# Exploring a nanobody interface with a universal stress protein

The target is a universal stress protein from Bacillaceae, and the sequence used here may represent just one domain of it.

Target sequence: MIKNILLAGDGSQHSLRACEKAVYIAERTDGAEITLIHVVDDLPSRTDVMDEEMNPRDIPDHRKKRVQALINIMEETQVPFHVKHVFGEPGPTIVREANDMGADLVVIGSRGLNQFQQMVLGSVSHKVAKRAKCAVMIVK

The site is mostly helical. One part runs from the target's loop residues Gly11 and Ser12 into a helix carrying Gln13, His14, Leu16 and Glu20. Another helical stretch supplies Lys65, Gln68, Ala69, Asn72, Ile73, Glu75 and Glu76.

The binder is a 116-residue nanobody (VHH), whose framework supports three variable loops, CDR1, CDR2 and CDR3.

Starting design: QVQLQESGGGLVQPGGSLRLSCAASGDSVSNYVMGWYRQSPGKQRELVATILSSGFTAHVYSVKGRFTISRENAKNAWYLQMNSLKPEDTGVYYCHAMDDDDEESWGQGTQVTVSS

Predicted complex (target, then binder):
């Protein structure tokens, strides 16, 4: 039974299609909810670090906005959801979150932002598929 | 590279309507994710509405029920119907497209002014 869905998203078109599929599943499953995890894997940009009062653990609003379209999709469908923004390495962080929350399904795009155009499967989705203990849906 | 051109902006009274159009050239947009963003004076550009290649639409909460994004693949175009306009909707509106490789294209922007 799929009730706890972990959606990994970064604002790429693949993650938008992944969000659409996660919502489709959740709408058809009583008591299902989605946790969107947005893993920010870069050091703060030059713009971020020019704010001398920026807490290194705080995620700047402009990075959080990368997933606003995913949030809007989930809001359109009335599916219960939670959003987590976390600094970290995407693959290990997604796997750890899936285990910590007891996810029944991880939904992730086949590629993320800034992946080489020739890649069929990005390094993050490959690592998640290899290491997650629950079912993983990779959306092309 | 797709090239984008907005049209349909202007000055309107509160409660009025405008329809923004975006025309794309240089590539077919049938598999693109398209959207509209806006930038109010002194603020960052923000997402207003998105339409996926599937036809699924999503709107930011502040415009739900008032704005509607749509696409017309045969004309290589998409639209933002804006109804019940408020002064806070004033800003420069940009059409946006993202292809399957996440390459983004932006229009030059069209001014929408809702006078109080």
């Amino acid at each position: 039974m799929i009730k706890n869905i972990l959606l990994a998203g970064d604002g790429s078109q693949h993650s938008l299609r992944a969000c659409e599929k996660a919502v489709y599943i959740a709408e058809r499953t009583d008591g299902a909810e989605i946790t969107l995890i947005h893993v920010v894997d870069d050091l703060p940009s030059r713009t971020d670090v020019m704010d001398e009062e920026m807490n290194p653990r705080d995620i700047p609003d402009h990075r959080k906005k990368r997933v606003q379209a995913l949030i809007n999709i989930m809001e359109e469908t009335q599916v219960p959801f939670h959003v987590k923004h976390v600094f970290g390495e995407p693959g290990p962080t997604i796997v750890r979150e899936a285990n910590d929350m007891g996810a029944d399904l991880v939904v992730i795009g086949s590629r993320g932002l800034n992946q080489f155009q020739q890649m069929v499967l990005g390094s993050v989705s490959h690592k998640v598929a290899k290491r997650a203990k629950c079912a993983v849906m990779i959306v092309k | 590279q797709v090239q984008l051109q907005e049209s349909g902006g202007g000055l309107v009274q509160p409660g009025g309507s405008l329809r923004l159009s975006c025309a794309a050239s240089g590539d077919s947009v049938s598999n693109y994710v398209m959207g509209w963003y806006r930038q109010s004076p002194g603020k960052q550009r923000e997402l207003v509405a998105t339409i996926l290649s599937s036809g699924f639409t999503a709107h930011v909460y502040s415009v739900k029920g008032r704005f509607t994004i749509s696409r017309e693949n045969a004309k290589n175009a998409w639209y933002l119907q804006m109804n019940s306009l408020k002064p806070e909707d004033t800003g420069v509106y940009y059409c946006h497209a993202m292809d399957d490789d996440d390459e983004e294209s932006w229009g030059q922007g069209t001014q929408v002014t809702v006078s109080s």

Residues are numbered sequentially along each chain, without antibody numbering conventions. Every structure and binding effect here is computed rather than measured. Each mutant is made from the best design so far and compared with it.

## 1. Ser54Ala

Is the Ser54Ala mutant worse at binding the target than the starting design?

Prediction: Yes, it is expected to be far worse.

Ser54, in the binder's CDR2, forms a hydrogen bond with target Glu20. Alanine lacks the hydroxyl group that donates this bond, and the mutant has no reliable modelled position on the target. A reasonable inference is that the Glu20 carboxylate needs a polar partner when the binder covers it. Ser54 stays.

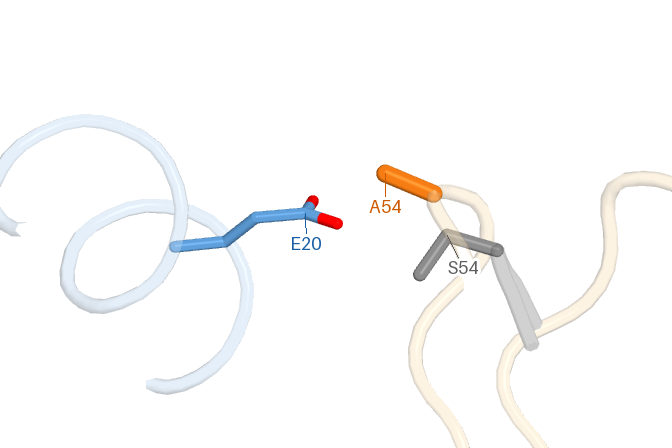
Ser54Ala is shown with target Glu20, with the old side chain in gray, the new one in orange and the target in blue. Dashes in these pictures mark polar contacts in a single prediction; the description keeps to bonds found in a majority of the models.

## 2. Asp100Glu + Glu103Arg

Does Asp100Glu + Glu103Arg bring about stronger binding than that of the starting design?

Prediction: Yes, stronger binding is predicted.

Both changes lie in CDR3. Binder Asp100 forms salt bridges with target Arg17 and Arg111. Glutamate has the same charge and an extra methylene group, yet it only grazes target Gln13, His14 and Arg111. Position 103 has no consistent target contact before or after. Elsewhere, binder Leu52 gains packing against target Leu16.

That added nonpolar contact may help, but the contacts do not readily explain a gain that comes with lost salt bridges, and this mutant alone cannot separate the changes. Both are carried forward in the new best design so far.

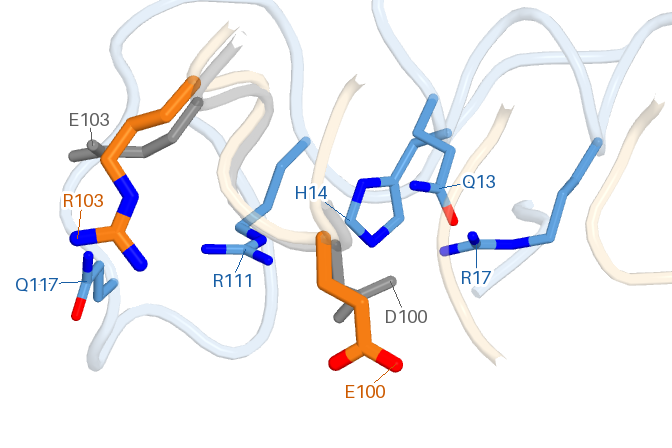
Asp100Glu + Glu103Arg is shown with target Gln13, His14, Arg17, Arg111 and Gln117.

## 3. Asn31Asp + Thr57Met

Does Asn31Asp + Thr57Met damage the interface between binder and target?

Prediction: Yes, modelled binding likely suffers.

In CDR1, residue 31 makes a backbone hydrogen bond with target Gln13 as either asparagine or aspartate. In CDR2, residue 57 only brushes target Glu76 as either threonine or methionine. These unchanged contacts leave the loss unexplained: the added negative charge, the longer nonpolar side chain or both could be responsible. Neither change is kept.

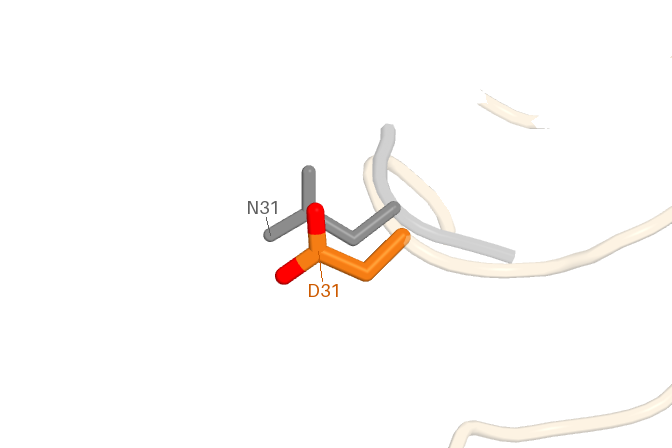
Asn31Asp is shown with no target residue near enough to draw.

## 4. Glu100Asp

What impact does Glu100Asp have on binding strength?

Prediction: Computed binding strength decreases.

This change restores the original CDR3 aspartate while keeping Arg103. Light contacts with target Gln13, His14 and Arg111 give way to salt bridges with Arg17 and Arg111. Meanwhile, binder Lys64 loses a hydrogen bond to the backbone of target Glu75.

The comparison isolates position 100 and favors glutamate, at least alongside Arg103. Salt bridges require charged groups to give up water and freedom of movement, and perhaps these do not repay that cost. Glu100 stays.

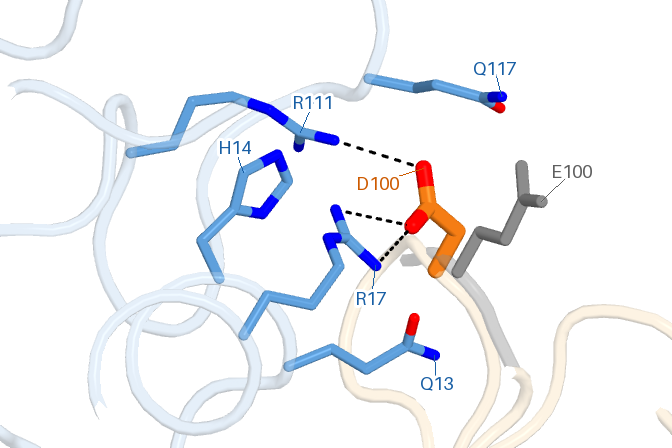
Glu100Asp is shown with target Gln13, His14, Arg17, Arg111 and Gln117.

## 5. Asn31Tyr + Asp102Leu

How does Asn31Tyr + Asp102Leu change affinity for the target?

Prediction: It is expected to lower affinity sharply.

Before the changes, Asn31 in CDR1 makes a backbone hydrogen bond with target Gln13. Asp102 in CDR3 rests against target Ser12 and Leu113 and hydrogen-bonds to the backbone of Gln13. Afterwards, no dependable bound arrangement emerges.

Aspartate suits the exposed backbone NH groups often found at the start of a helix, whereas a leucine side chain cannot accept a hydrogen bond. This is a plausible cause, but the bulky tyrosine may also contribute. Both changes are dropped.

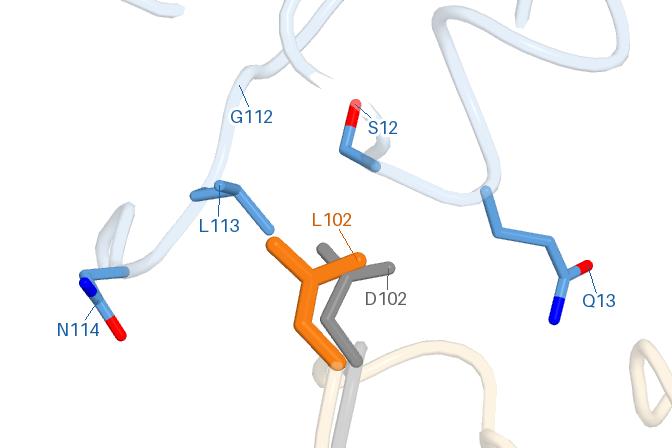
Asp102Leu, overlaid on the earlier design's pose, is shown with target Ser12, Gln13, Gly112, Leu113 and Asn114.

## 6. Leu52His

Is the Leu52His mutant worse at binding than the best design so far?

Prediction: Yes, its predicted binding is much worse.

Leu52 in CDR2 nestles against target Leu16, Glu20 and Ile73. With histidine there, the binder cannot be placed with confidence. Leucine's branched hydrocarbon suits the nonpolar Leu16 and Ile73, so a flat, polar ring may be a mismatch in shape, chemistry or both. Leu52 stays.

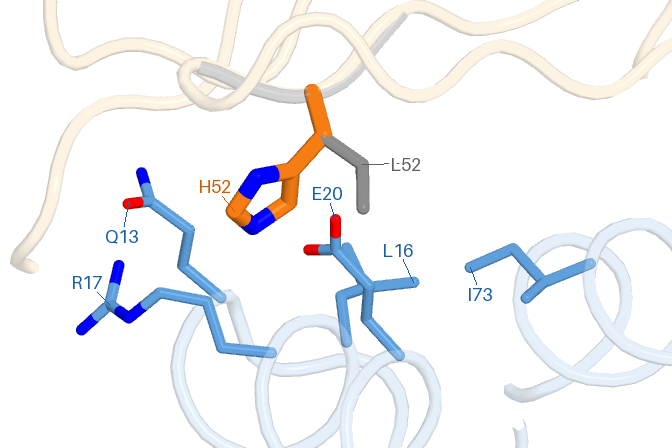
Leu52His, overlaid on the earlier design's pose, is shown with target Gln13, Leu16, Arg17, Glu20 and Ile73.

## 7. Ser53Pro

Does Ser53Pro bring about stronger binding than that of the best design so far?

Prediction: Yes, stronger binding is expected.

Residue 53 sits in CDR2 between Leu52 and Ser54 and only skims target Gln13, as either serine or proline. Elsewhere, binder Asp101 loses its packing against target Gln117, so the contacts do not account for the improvement.

Proline restricts backbone rotation and may hold its neighbors in a shape that suits target Glu20, although this is an inference. Pro53 joins Glu100 and Arg103 in the best design so far.

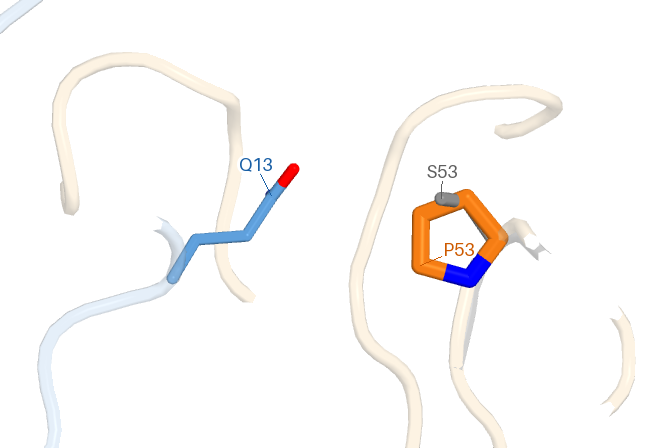
Ser53Pro is shown with target Gln13.

## 8. Ser30Glu + Asp99Ser

Does Ser30Glu + Asp99Ser damage the interface?

Prediction: No, modelled binding likely holds.

Position 30 in CDR1 has no lasting contact with the target in either form. Position 99 in CDR3 keeps its backbone hydrogen bond with target Gln13, presumably because that bond does not require a particular side chain. Binder Ala58 loses contact with target Glu76 at no evident overall cost. With no clear gain, neither change is kept.

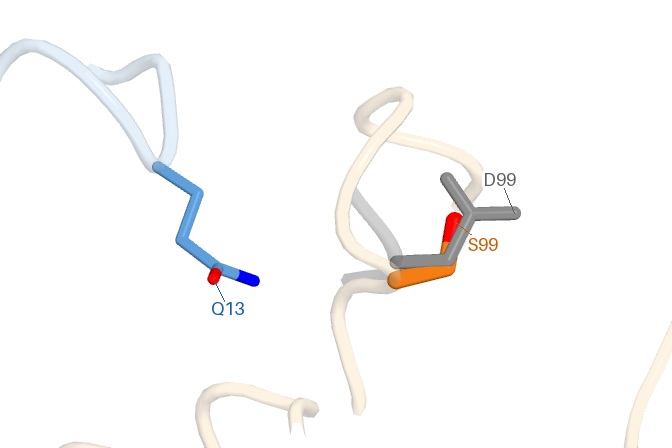
Asp99Ser is shown with target Gln13.

## 9. Phe56Leu

What impact does Phe56Leu have on binding strength?

Prediction: Computed binding strength is essentially unaffected.

Phe56 in CDR2 lies against target Glu20, Ile73 and Glu76. The smaller leucine still meets Glu20 and Ile73 but no longer packs against Glu76. This suggests that a nonpolar side chain covering Ile73 is sufficient, with no need for an aromatic ring. The best design so far retains Phe56.

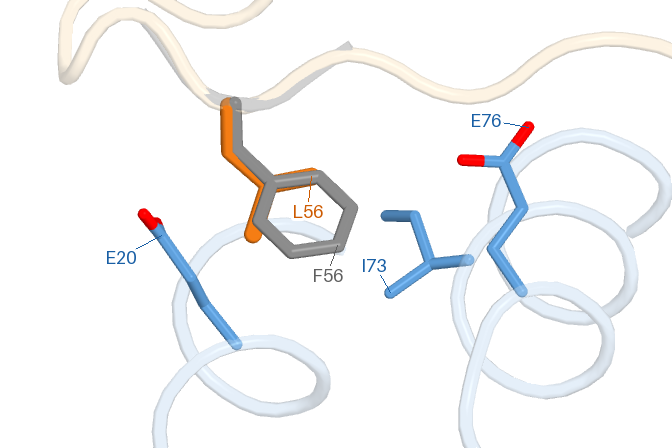
Phe56Leu is shown with target Glu20, Ile73 and Glu76.

## 10. Leu52Tyr + Thr57Lys

How does Leu52Tyr + Thr57Lys change affinity for the target?

Prediction: It is predicted to lower affinity greatly.

In the best design so far, these CDR2 residues play different parts: Leu52 packs against target Glu20, while Thr57 hardly reaches target Glu76. The mutant yields no trustworthy complex.

Lysine could in principle pair with Glu76, but no benefit is apparent. Tyrosine, like histidine, puts a rigid ring at position 52, which makes it a suspect, though the paired changes prevent a firm attribution. Neither is carried forward.

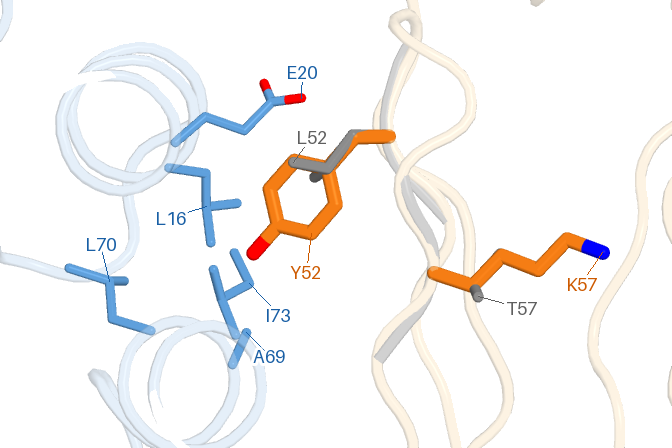
Leu52Tyr + Thr57Lys, overlaid on the earlier design's pose, is shown with target Leu16, Glu20, Ala69, Leu70 and Ile73.

## 11. Leu52Phe

Is the Leu52Phe mutant worse at binding than the best design so far?

Prediction: Yes, it is expected to be far worse.

Leucine at this CDR2 position sits against target Glu20, whereas phenylalanine leaves the binder's placement uncertain. Phenylalanine is nonpolar, so polarity alone cannot explain the results here. Histidine, tyrosine and phenylalanine all have flat, rigid rings, and the simplest inference is that this space fits leucine's branched shape better. Leu52 stays.

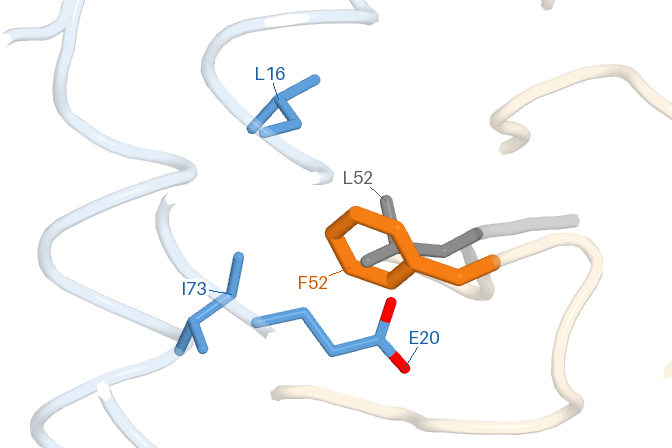
Leu52Phe is shown with target Leu16, Glu20 and Ile73.

## 12. Asp99Ser

Does Asp99Ser alone bring about stronger binding than that of the best design so far?

Prediction: No, predicted binding roughly matches it.

The backbone hydrogen bond between this CDR3 residue and target Gln13 again survives, supporting the idea that the negative charge at position 99 is dispensable. Binder Glu104 gains a salt bridge with target Arg66, without a clear overall benefit. Asp99 is retained.

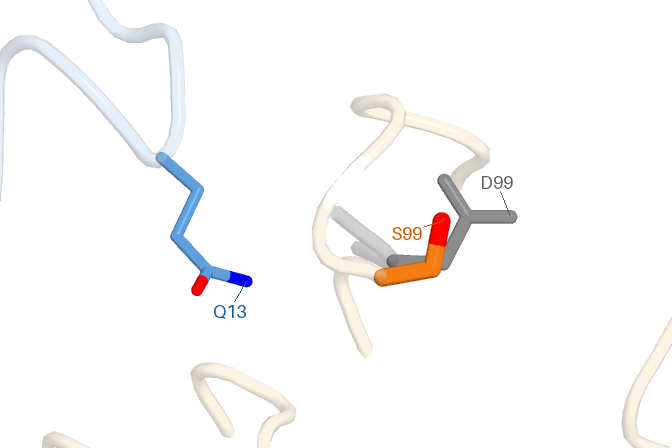
Asp99Ser is shown beside target Gln13.

## 13. Met34Ala

Does Met34Ala damage the interface?

Prediction: No, binding is expected to hold.

Neither methionine nor alanine at this CDR1 position makes a persistent target contact, which may explain the tolerance. The salt bridge between binder Glu104 and target Arg66 appears here too. Removing a large nonpolar side chain could affect the nanobody's own stability, which this comparison does not address. Met34 stays.

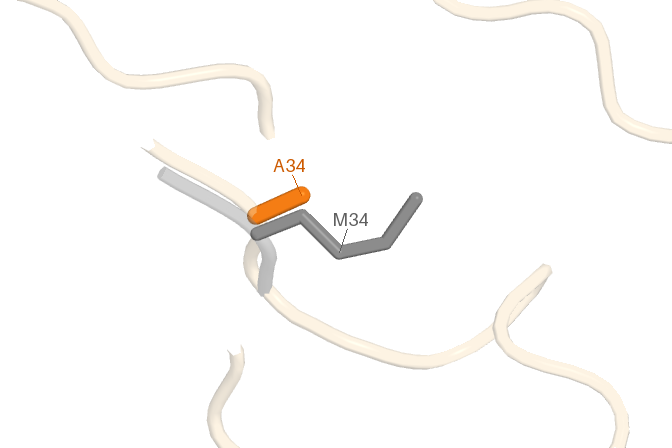
Met34Ala is shown with no target residue close enough to include.

## 14. Val29Ile + Phe56Leu

What impact does Val29Ile + Phe56Leu have on binding strength?

Prediction: Modelled binding strength stays about the same.

Residue 29 in CDR1 grows by a methylene group and still makes no regular contact with the target. In CDR2, Leu56 again keeps phenylalanine's contacts with target Glu20 and Ile73 while giving up Glu76. Binder Glu104 also pairs with target Arg66, once more without a net advantage. Neither change is kept.

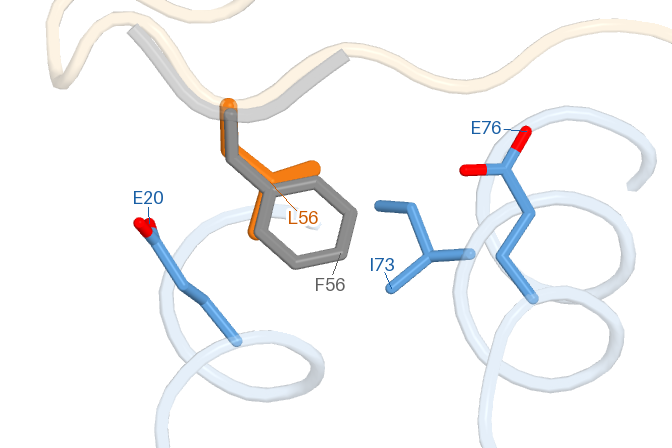
Phe56Leu is shown beside target Glu20, Ile73 and Glu76.

## 15. Asn31Arg

How does Asn31Arg change affinity for the target?

Prediction: It leaves the expected affinity about unchanged.

Arginine is longer than asparagine and positively charged, yet this CDR1 residue keeps its backbone hydrogen bond with target Gln13. A contact made through the backbone may explain why the swap is tolerated. It does not follow that any residue will do, since aspartate and tyrosine appear here only in double mutants that fare worse. Asn31 stays.

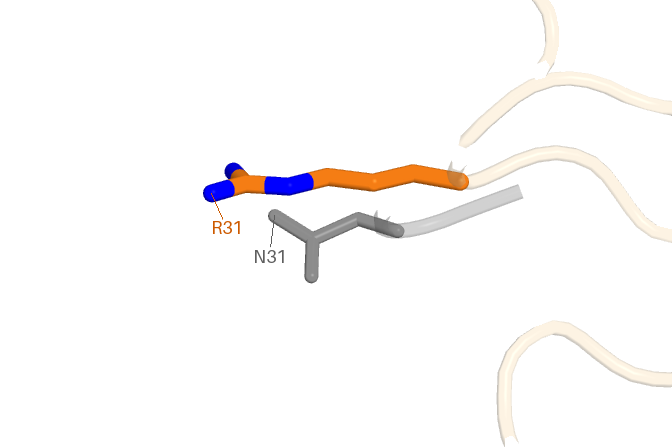
Asn31Arg is shown with no target residue near enough to draw.

## The final design

The best design overall is the starting nanobody with Ser53Pro + Asp100Glu + Glu103Arg. It is predicted to bind better than the start, and its interface is modelled with confidence.

Final design: QVQLQESGGGLVQPGGSLRLSCAASGDSVSNYVMGWYRQSPGKQRELVATILPSGFTAHVYSVKGRFTISRENAKNAWYLQMNSLKPEDTGVYYCHAMDEDDRESWGQGTQVTVSS

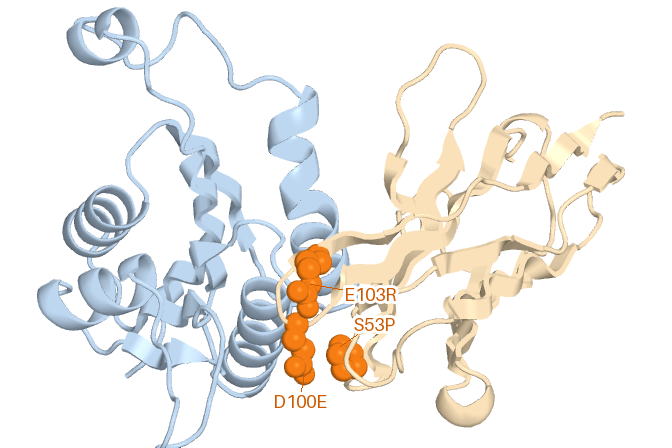
The whole final complex is shown with the target in pale blue, the binder in pale orange and the side chains that differ from the start as orange spheres.

## What this target wants from a binder

Around target Glu20 and Ile73, the predictions favor a closely fitted CDR2: branched leucine at 52, proline at 53, a hydrogen-bonding serine at 54 and a nonpolar side chain at 56, either phenylalanine or leucine. Binder Leu47, Ala58 and His59 extend the interface along the target helix from Gln68 to Glu76, though no alternatives are tested there.

Target Gln13 is the other focus. It makes hydrogen bonds with the backbone of binder residues 31, 98 and 99 and packs against Val33 and Met98, while its own backbone bonds to binder Asp102. The predictions support keeping that aspartate, although the evidence comes from a double mutant. They also favor glutamate over aspartate at binder position 100, while the separate contribution of Arg103 is unknown.

The predictions argue most strongly against aromatic rings at binder position 52 and against removing the hydroxyl at 54. They also caution against choosing a design for its salt bridges, since neither those of Asp100 nor that of Glu104 comes with better predicted binding.